Client: The target is a viral A-type inclusion protein from Phaeodactylibacter sp., possibly just one domain of it: MQTRMLTLSLALMLLAAACSNGGQSSQAEEEKFTTEQQTAQQAAFQKMMAVHDVAMEKIIEMNRLARSLKPYLDSLDDKRQLEEVNLAITRLETADEAMMQWMANSPKLGKLRDTLQHEQIIALLENEEKNIDKIGEEMTSSLENGKAVLANIQEPQKEN

The starting design is an 89-residue minibinder: MAEFLEALAKGELTAEDARAMFPLFQRVLLEEEDVTGAMERFANAYARELERRKGRLKPELRELLEDILENMRRIVKAHKEQEERERGR

A model of the two together, with the target as the first chain:
């Protein structure tokens, strides 16, 4: 949500005025959007959620990896190894928290349909897809890094 | 959901199936009108059904299912905290 919302708000007001033209009905069953618009909104939402679903498959493994790394904070003596472990844990937990916050703050399609115009819904969903994709990339990267750190700790001296 | 956990307890579904289903449960709940309430009710029901079956679950599968529950609880907490911020103070 730290985008140029003021500019978007002005555009939203203009679109809302267009939405209120002479076809306005007070009926609860009136469609705000055409069938084509509803389909596009649903498709954009599903595309965003497909990225989320793929990323969320990693969350349990990330939590377990962080848990596996934490005891080494108490048992390692080498300052460099301690820093690597602490960073690995921090990256895993930060990415995990970013996903939690994205879900808590992310668009709920019903609410978007209540408050925004079609083009604004599509733009917001496409932007949030990019945001969740970046979070998913850091989840993957932090997981790969944490696995490498753990492997190095467990077998640091068996050869060069 | 009781049926899903029962199938896991019977060995008809695997740990891989549980991992795959978790995000799908979350996706469905995110479409609810009261997302936070729906997620909390789902997590509570999941916890009850898991507790009823914990003795029949292989240790590794039980641990996975408990990790999934913990994640559900964290998601609920995050949603509650966001709703508190949105209500303002």
């Amino acid at each position: 949500m730290q985008t140029r919302m003021l500019t978007l708000s002005l555009a939203l007001m203009l679109l809302a005025a267009a939405c209120s033209n002479g076809g306005q009905s007070s009926q609860a069953e009136e469609e705000k959007f055409t069938t084509e618009q509803q389909t596009a909104q649903q498709a954009a939402f599903q595309k965003m959620m497909a990225v989320h679903d793929v990323a969320m498959e990693k969350i349990i493994e990330m939590n377990r990896l962080a848990r596996s790394l934490k005891p080494y904070l108490d048992s390692l003596d080498d300052k460099r190894q301690l820093e690597e472990v602490n960073l690995a844990i921090t990256r895993l937990e930060t990415a995990d928290e970013a996903m939690m916050q994205w879900m808590a703050n992310s668009p709920k399609l019903g609410k978007l349909r209540d408050t925004l115009q079609h083009e604004q819904i599509i733009a917001l969903l496409e932007n949030e897809e990019k945001n969740i994709d970046k979070i998913g990339e850091e989840m993957t990267s932090s997981l790969e890094n944490g696995k490498a750190v753990l492997a190095n700790i467990q077998e640091p001296q068996k050869e060069n | 959901m009781a049926e899903f956990l029962e199938a896991l307890a019977k060995g008809e579904l695997t740990a891989e199936d549980a991992r795959a289903m978790f995000p799908l449960f979350q996706r469905v709940l995110l479409e609810e009108e009261d997302v936070t309430g729906a997620m909390e009710r789902f997590a509570n029901a999941y916890a009850r059904e898991l507790e009823r079956r914990k003795g029949r679950l292989k240790p590794e599968l039980r641990e996975l299912l408990e990790d999934i529950l913990e994640n559900m609880r964290r998601i609920v907490k995050a949603h509650k905290e966001q709703e508190e911020r949105e209500r303002g103070r």

Where does it sit?

Consultant: The binder's helices 2 and 4 lie against a mostly helical surface. The target offers hydrophobic Met49, Met56, Ile60, Met100 and Met103, flanked by charged Asp53, Arg64, Arg67 and Asp96. Every structure and outcome here comes from prediction, with no binding measurements behind it.

Client: Take L24Y first. Binder Leu24, on helix 2, only grazes target Asp53.

Consultant: This variant is predicted to bind worse, so the starting design remains the incumbent, the best so far. Tyr24 finds no consistent partner on the target. So little contact is lost that it doesn't explain the drop.

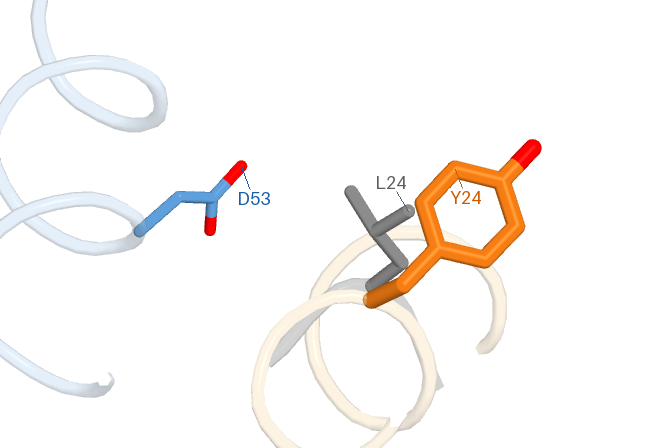
L24Y near target Asp53, with the old side chain gray, the new one orange and target residues blue. These views use one predicted model apiece and draw its polar contacts as dashes; the text counts only contacts that most of the models share.

Client: What about D67W? On helix 4, binder Asp67 rests against target Ile60 and forms salt bridges with Arg64 and Arg67.

Consultant: Predicted affinity falls sharply, and the binder can no longer be placed with confidence. Tryptophan removes the charge and adds bulk, and either could be responsible.

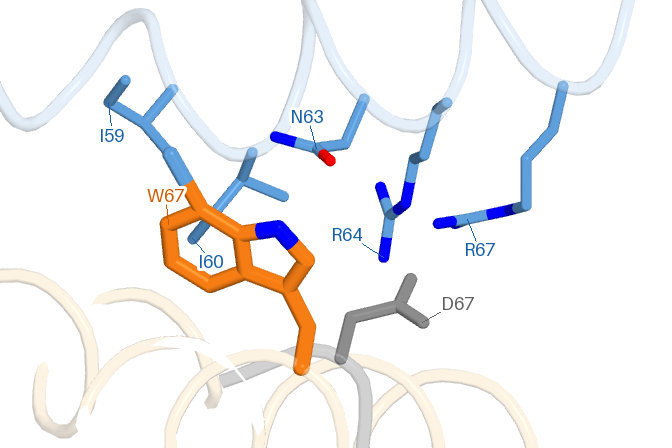
D67W with target Ile60, Arg64 and Arg67.

Client: And R74N? Binder Arg74, also on helix 4, pairs with target Asp96 and lies against Met100.

Consultant: The change is expected to hurt badly, and no reliable pose emerges. Asparagine is short and neutral, so it probably loses both the salt bridge and the reach across the methionine.

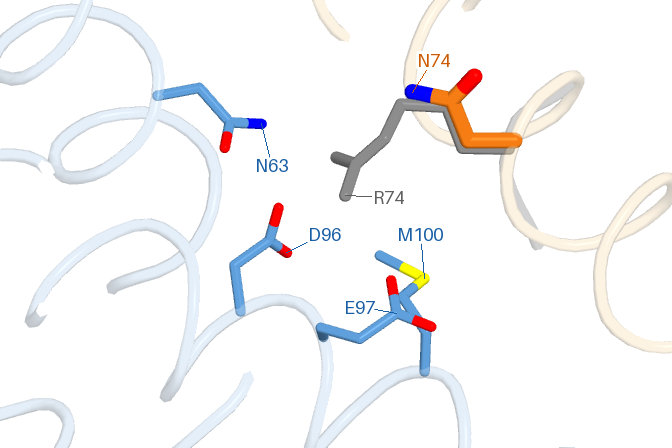
R74N laid onto the earlier pose, with target Asp96 and Met100.

Client: How does D67N fare, replacing the aspartate that bridges target Arg64 and Arg67?

Consultant: The predicted effect is strongly negative, again with an uncertain pose. Asparagine nearly matches aspartate in shape, so the missing negative charge likely matters, which would account for the tryptophan result too.

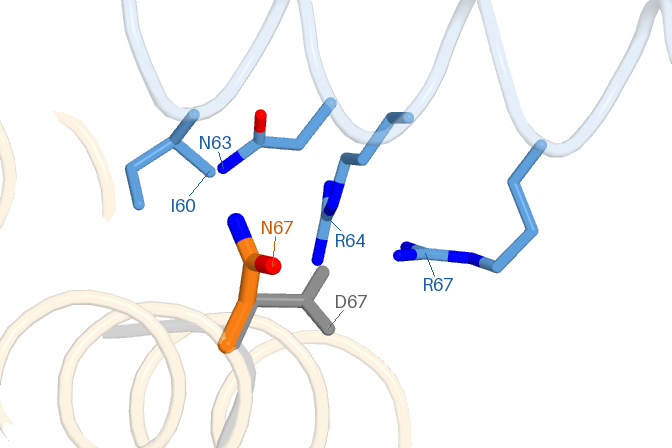
D67N laid onto the earlier pose, with target Ile60, Arg64 and Arg67.

Client: Then Q82M. Late in helix 4, binder Gln82 touches target Ala104 and Asn105, hydrogen bonding to the latter.

Consultant: Predicted affinity falls. Met82 keeps both neighbors, but the hydrogen bond disappears and the binder shifts. This spot seems to prefer a polar tip.

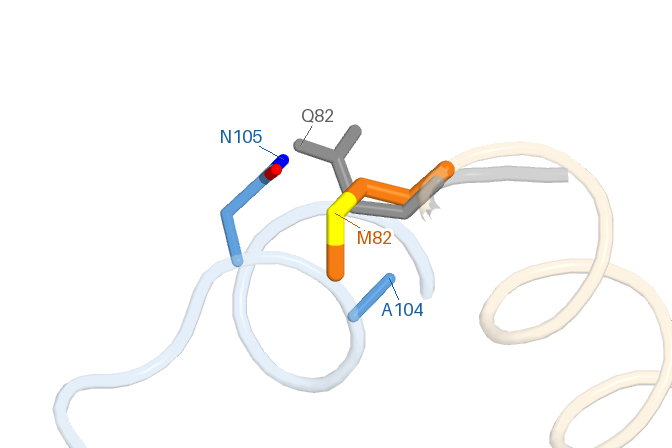
Q82M with target Ala104 and Asn105, the old binder laid onto the new pose.

Client: What does R74Q do to the binder's link with target Asp96 and Met100?

Consultant: The variant is predicted to bind much worse, with no dependable placement. Glutamine is longer than asparagine but equally neutral, suggesting that arginine's charge, its full reach or both are needed.

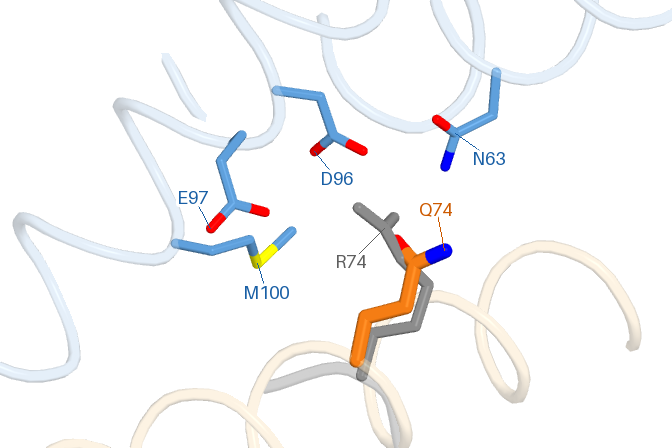
R74Q with target Asp96 and Met100.

Client: Consider L30V with I75W. Binder Leu30, on helix 2, contacts target Met49, and Ile75, on helix 4, contacts Met100 and Met103.

Consultant: Together they are expected to hurt greatly, leaving the pose unresolved. Valine may fall short of its methionine, or tryptophan may crowd the other two. The pair doesn't tell us which.

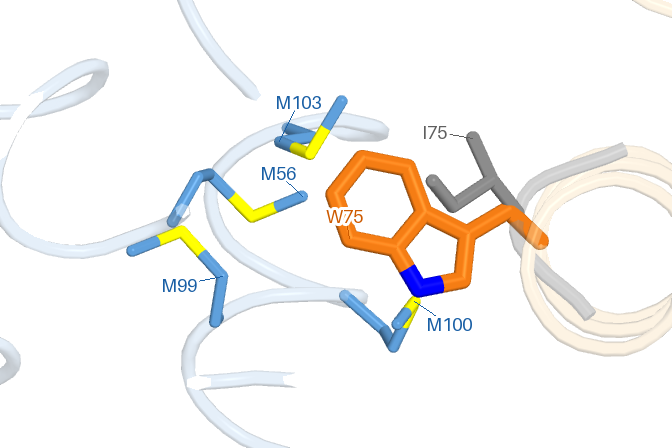
I75W laid onto the earlier pose, with target Met100 and Met103.

Client: How about F22L? Binder Phe22, on helix 2, sits against target Met56.

Consultant: Predicted affinity rises, and this variant becomes the incumbent. Leu22 still meets Met56, while the binder shifts and its Leu64 leaves target Arg64. The smaller side chain may let the helices settle differently, but the contacts offer no clear reason.

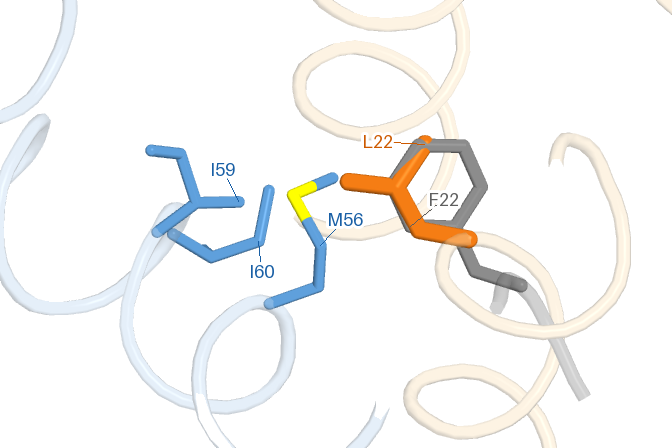
F22L with target Met56, Ile59 and Ile60, the old binder laid onto the new pose.

Client: And P23Q on that incumbent? Binder Pro23, within helix 2, leans on target Asp53.

Consultant: It is predicted to bind much better and is carried forward. Gln23 itself only brushes Asp53, but the pose moves. Binder Gln26 trades target Met103 for Met56, Leu30 gains target His52, and Leu29 makes a backbone hydrogen bond to target Lys108. Proline interrupts a helix's hydrogen bonding, so replacing it plausibly lets helix 2 seat itself better.

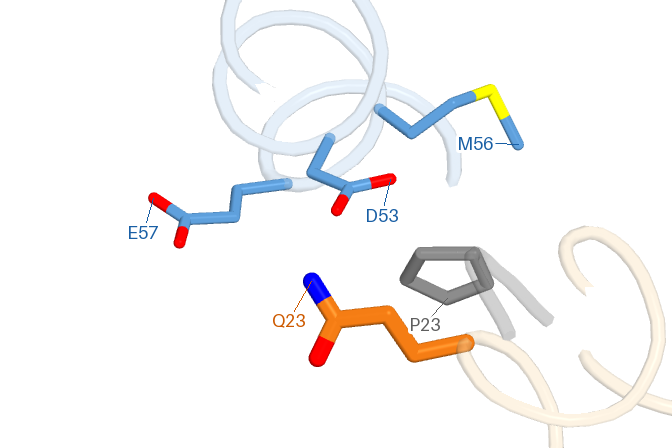
P23Q with target Asp53, Met56 and Glu57.

Client: What of L24N? In the incumbent, binder Leu24 now touches Ala11, in the target's N-terminal helix.

Consultant: The predicted effect is neutral, so the incumbent stays. Asn24 hydrogen bonds to target Ser9, and binder Arg85 picks up a hydrogen bond to target Gln101. These may simply offset the lost packing.

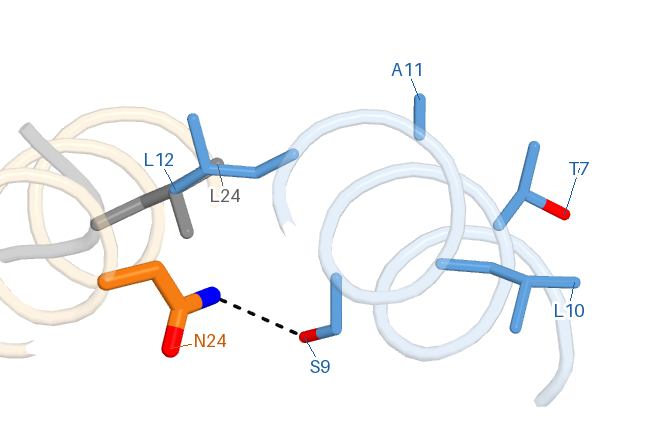
L24N with target Ser9 and Ala11.

Client: Suppose A20N comes with L30A, both on helix 2. Binder Ala20 skims target Thr7, while Leu30 nestles against Met49, His52 and Met103.

Consultant: Predicted affinity falls steeply. Asn20 has no stable contact, and Ala30 only grazes target Lys108. Binder Gln26 and Arg27 gain contacts, but Leu29 and Glu33 lose target Lys108, and Glu31 loses target Phe45. Removing the well-packed leucine is the likelier cause, though neither change is isolated.

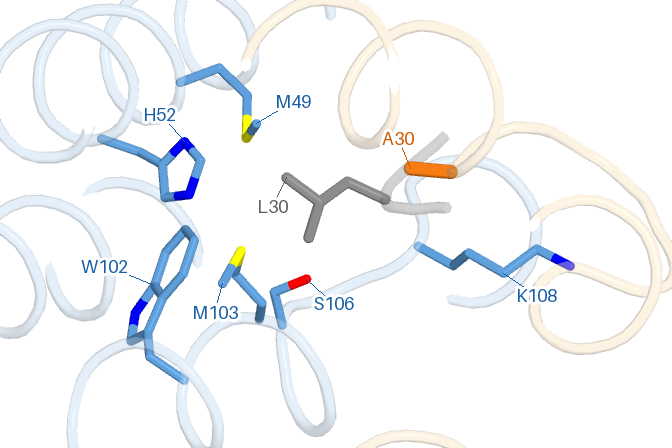
L30A with target Met49, His52, Met103 and Lys108.

Client: And L29Y? Binder Leu29 makes that backbone hydrogen bond to target Lys108.

Consultant: The predicted effect is heavily negative. Tyr29 makes only glancing contact with target Met103 and Lys108, and the hydrogen bond goes. Despite gains elsewhere, binder Gln26 stops packing against target His52, and Asn71 loses its hydrogen bond to target Asn63. The ring may displace the backbone, so the side chain can matter even when the contact is a main-chain one.

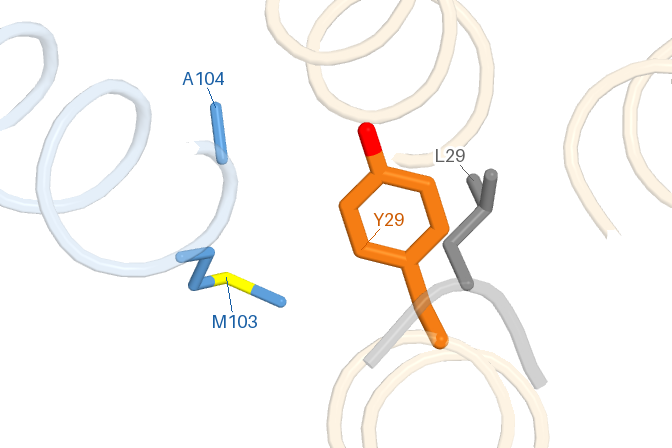
L29Y with target Met103 and Ala104.

Client: What happens with H79Q? Binder His79, on helix 4, lies on target Met103 and Ala104.

Consultant: Predicted affinity holds about level, and His79 stays. Gln79 touches those residues and Lys108 only lightly. Elsewhere, binder Phe4 meets target Leu10, and binder Leu13 meets target Thr3 and Leu6, perhaps compensating for the looser fit.

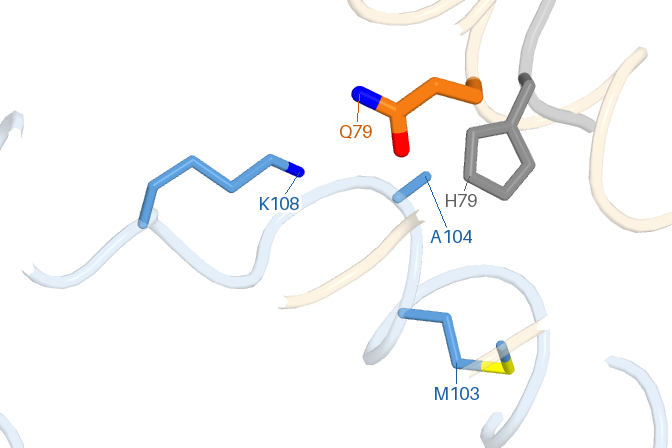
H79Q with target Met103, Ala104 and Lys108.

Client: Now L22F with H79F. Binder Leu22 currently just brushes target Ile59 and Ile60, and His79 rests on Met103 and Ala104.

Consultant: The pair is expected to help and becomes the incumbent. Phe22 returns to target Met56, and Phe79 covers Met103 and Ala104, both suitable partners for a hydrophobic ring. The same Phe4 and Leu13 contacts appear as with H79Q, where there is no net gain. Neither change can claim the credit alone, especially as leucine wins at position 22 while Pro23 is present.

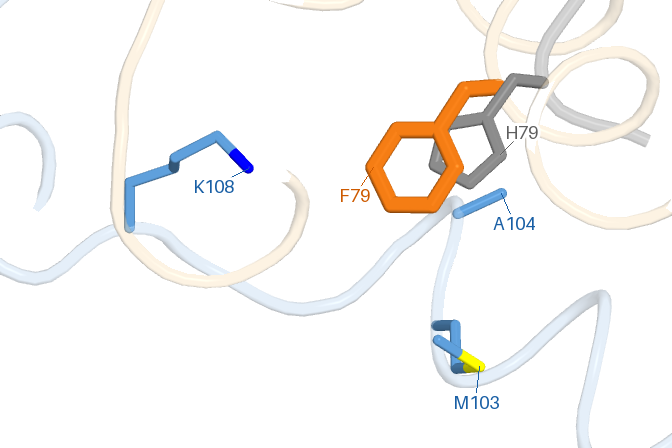
H79F with target Met103, Ala104 and Lys108.

Client: And E32G? Binder Glu32, in a loop, makes faint contact with target Cys19, Gln24 and Lys108.

Consultant: Predicted affinity is essentially unchanged, so Glu32 stays. Gly32 forms a backbone hydrogen bond to target Lys108, while binder Glu33 loses that lysine and Asp17 loses its hydrogen bond to target Thr7. The exchange looks roughly even.

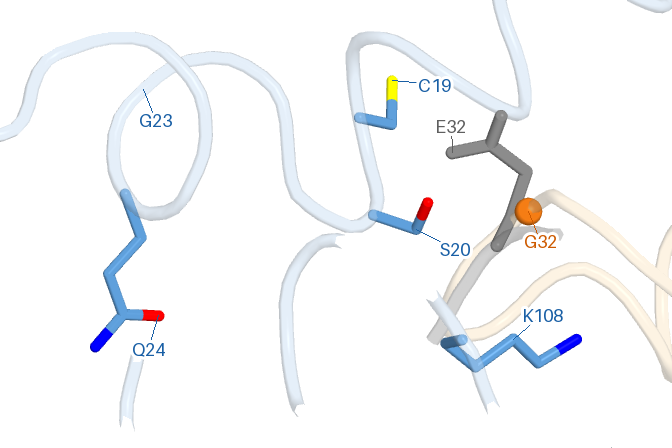
E32G with target Cys19, Gln24 and Lys108.

Client: Which design comes out best overall?

Consultant: The one carrying P23Q and H79F, with Phe22 restored. It is predicted to bind far better than the start, with a confidently modelled interface: MAEFLEALAKGELTAEDARAMFQLFQRVLLEEEDVTGAMERFANAYARELERRKGRLKPELRELLEDILENMRRIVKAFKEQEERERGR

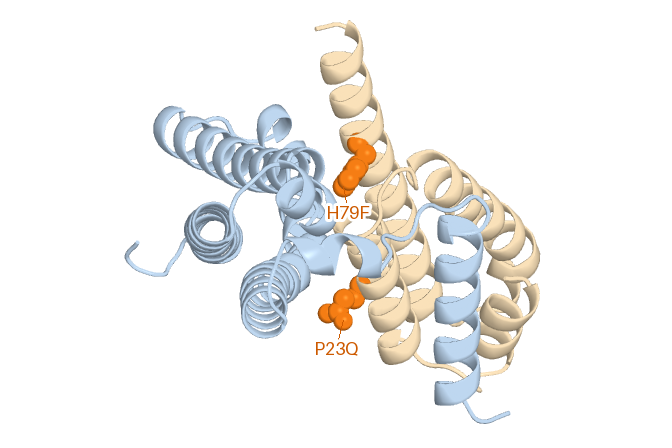
The final complex, with the target pale blue, the binder pale orange and side chains that differ from the start as orange spheres.

Client: So what does this target want from a binder?

Consultant: The predictions favor complementary charges on helix 4: Asp67 facing target Arg64 and Arg67, and Arg74 facing target Asp96. Polar Gln82 suits target Asn105. They also favor hydrophobic side chains over the target's methionines, with Leu30 on Met49 and Met103, Ile75 on Met100 and Met103, Phe22 on Met56 and Phe79 on Met103, though support for these comes from paired changes.

On helix 2, glutamine is strongly preferred to proline at 23, and leucine at 29 preserves the backbone bond to target Lys108. Binder Arg27 pairs with target Asp53, and Phe4, Leu13 and Leu24 meet the target's N-terminal helix. Asn24 and Gly32 are tolerated. The predictions argue against neutral replacements at 67 or 74, tyrosine at 24 or 29, methionine at 82 and, less certainly, shrinking Leu30 or enlarging Ile75.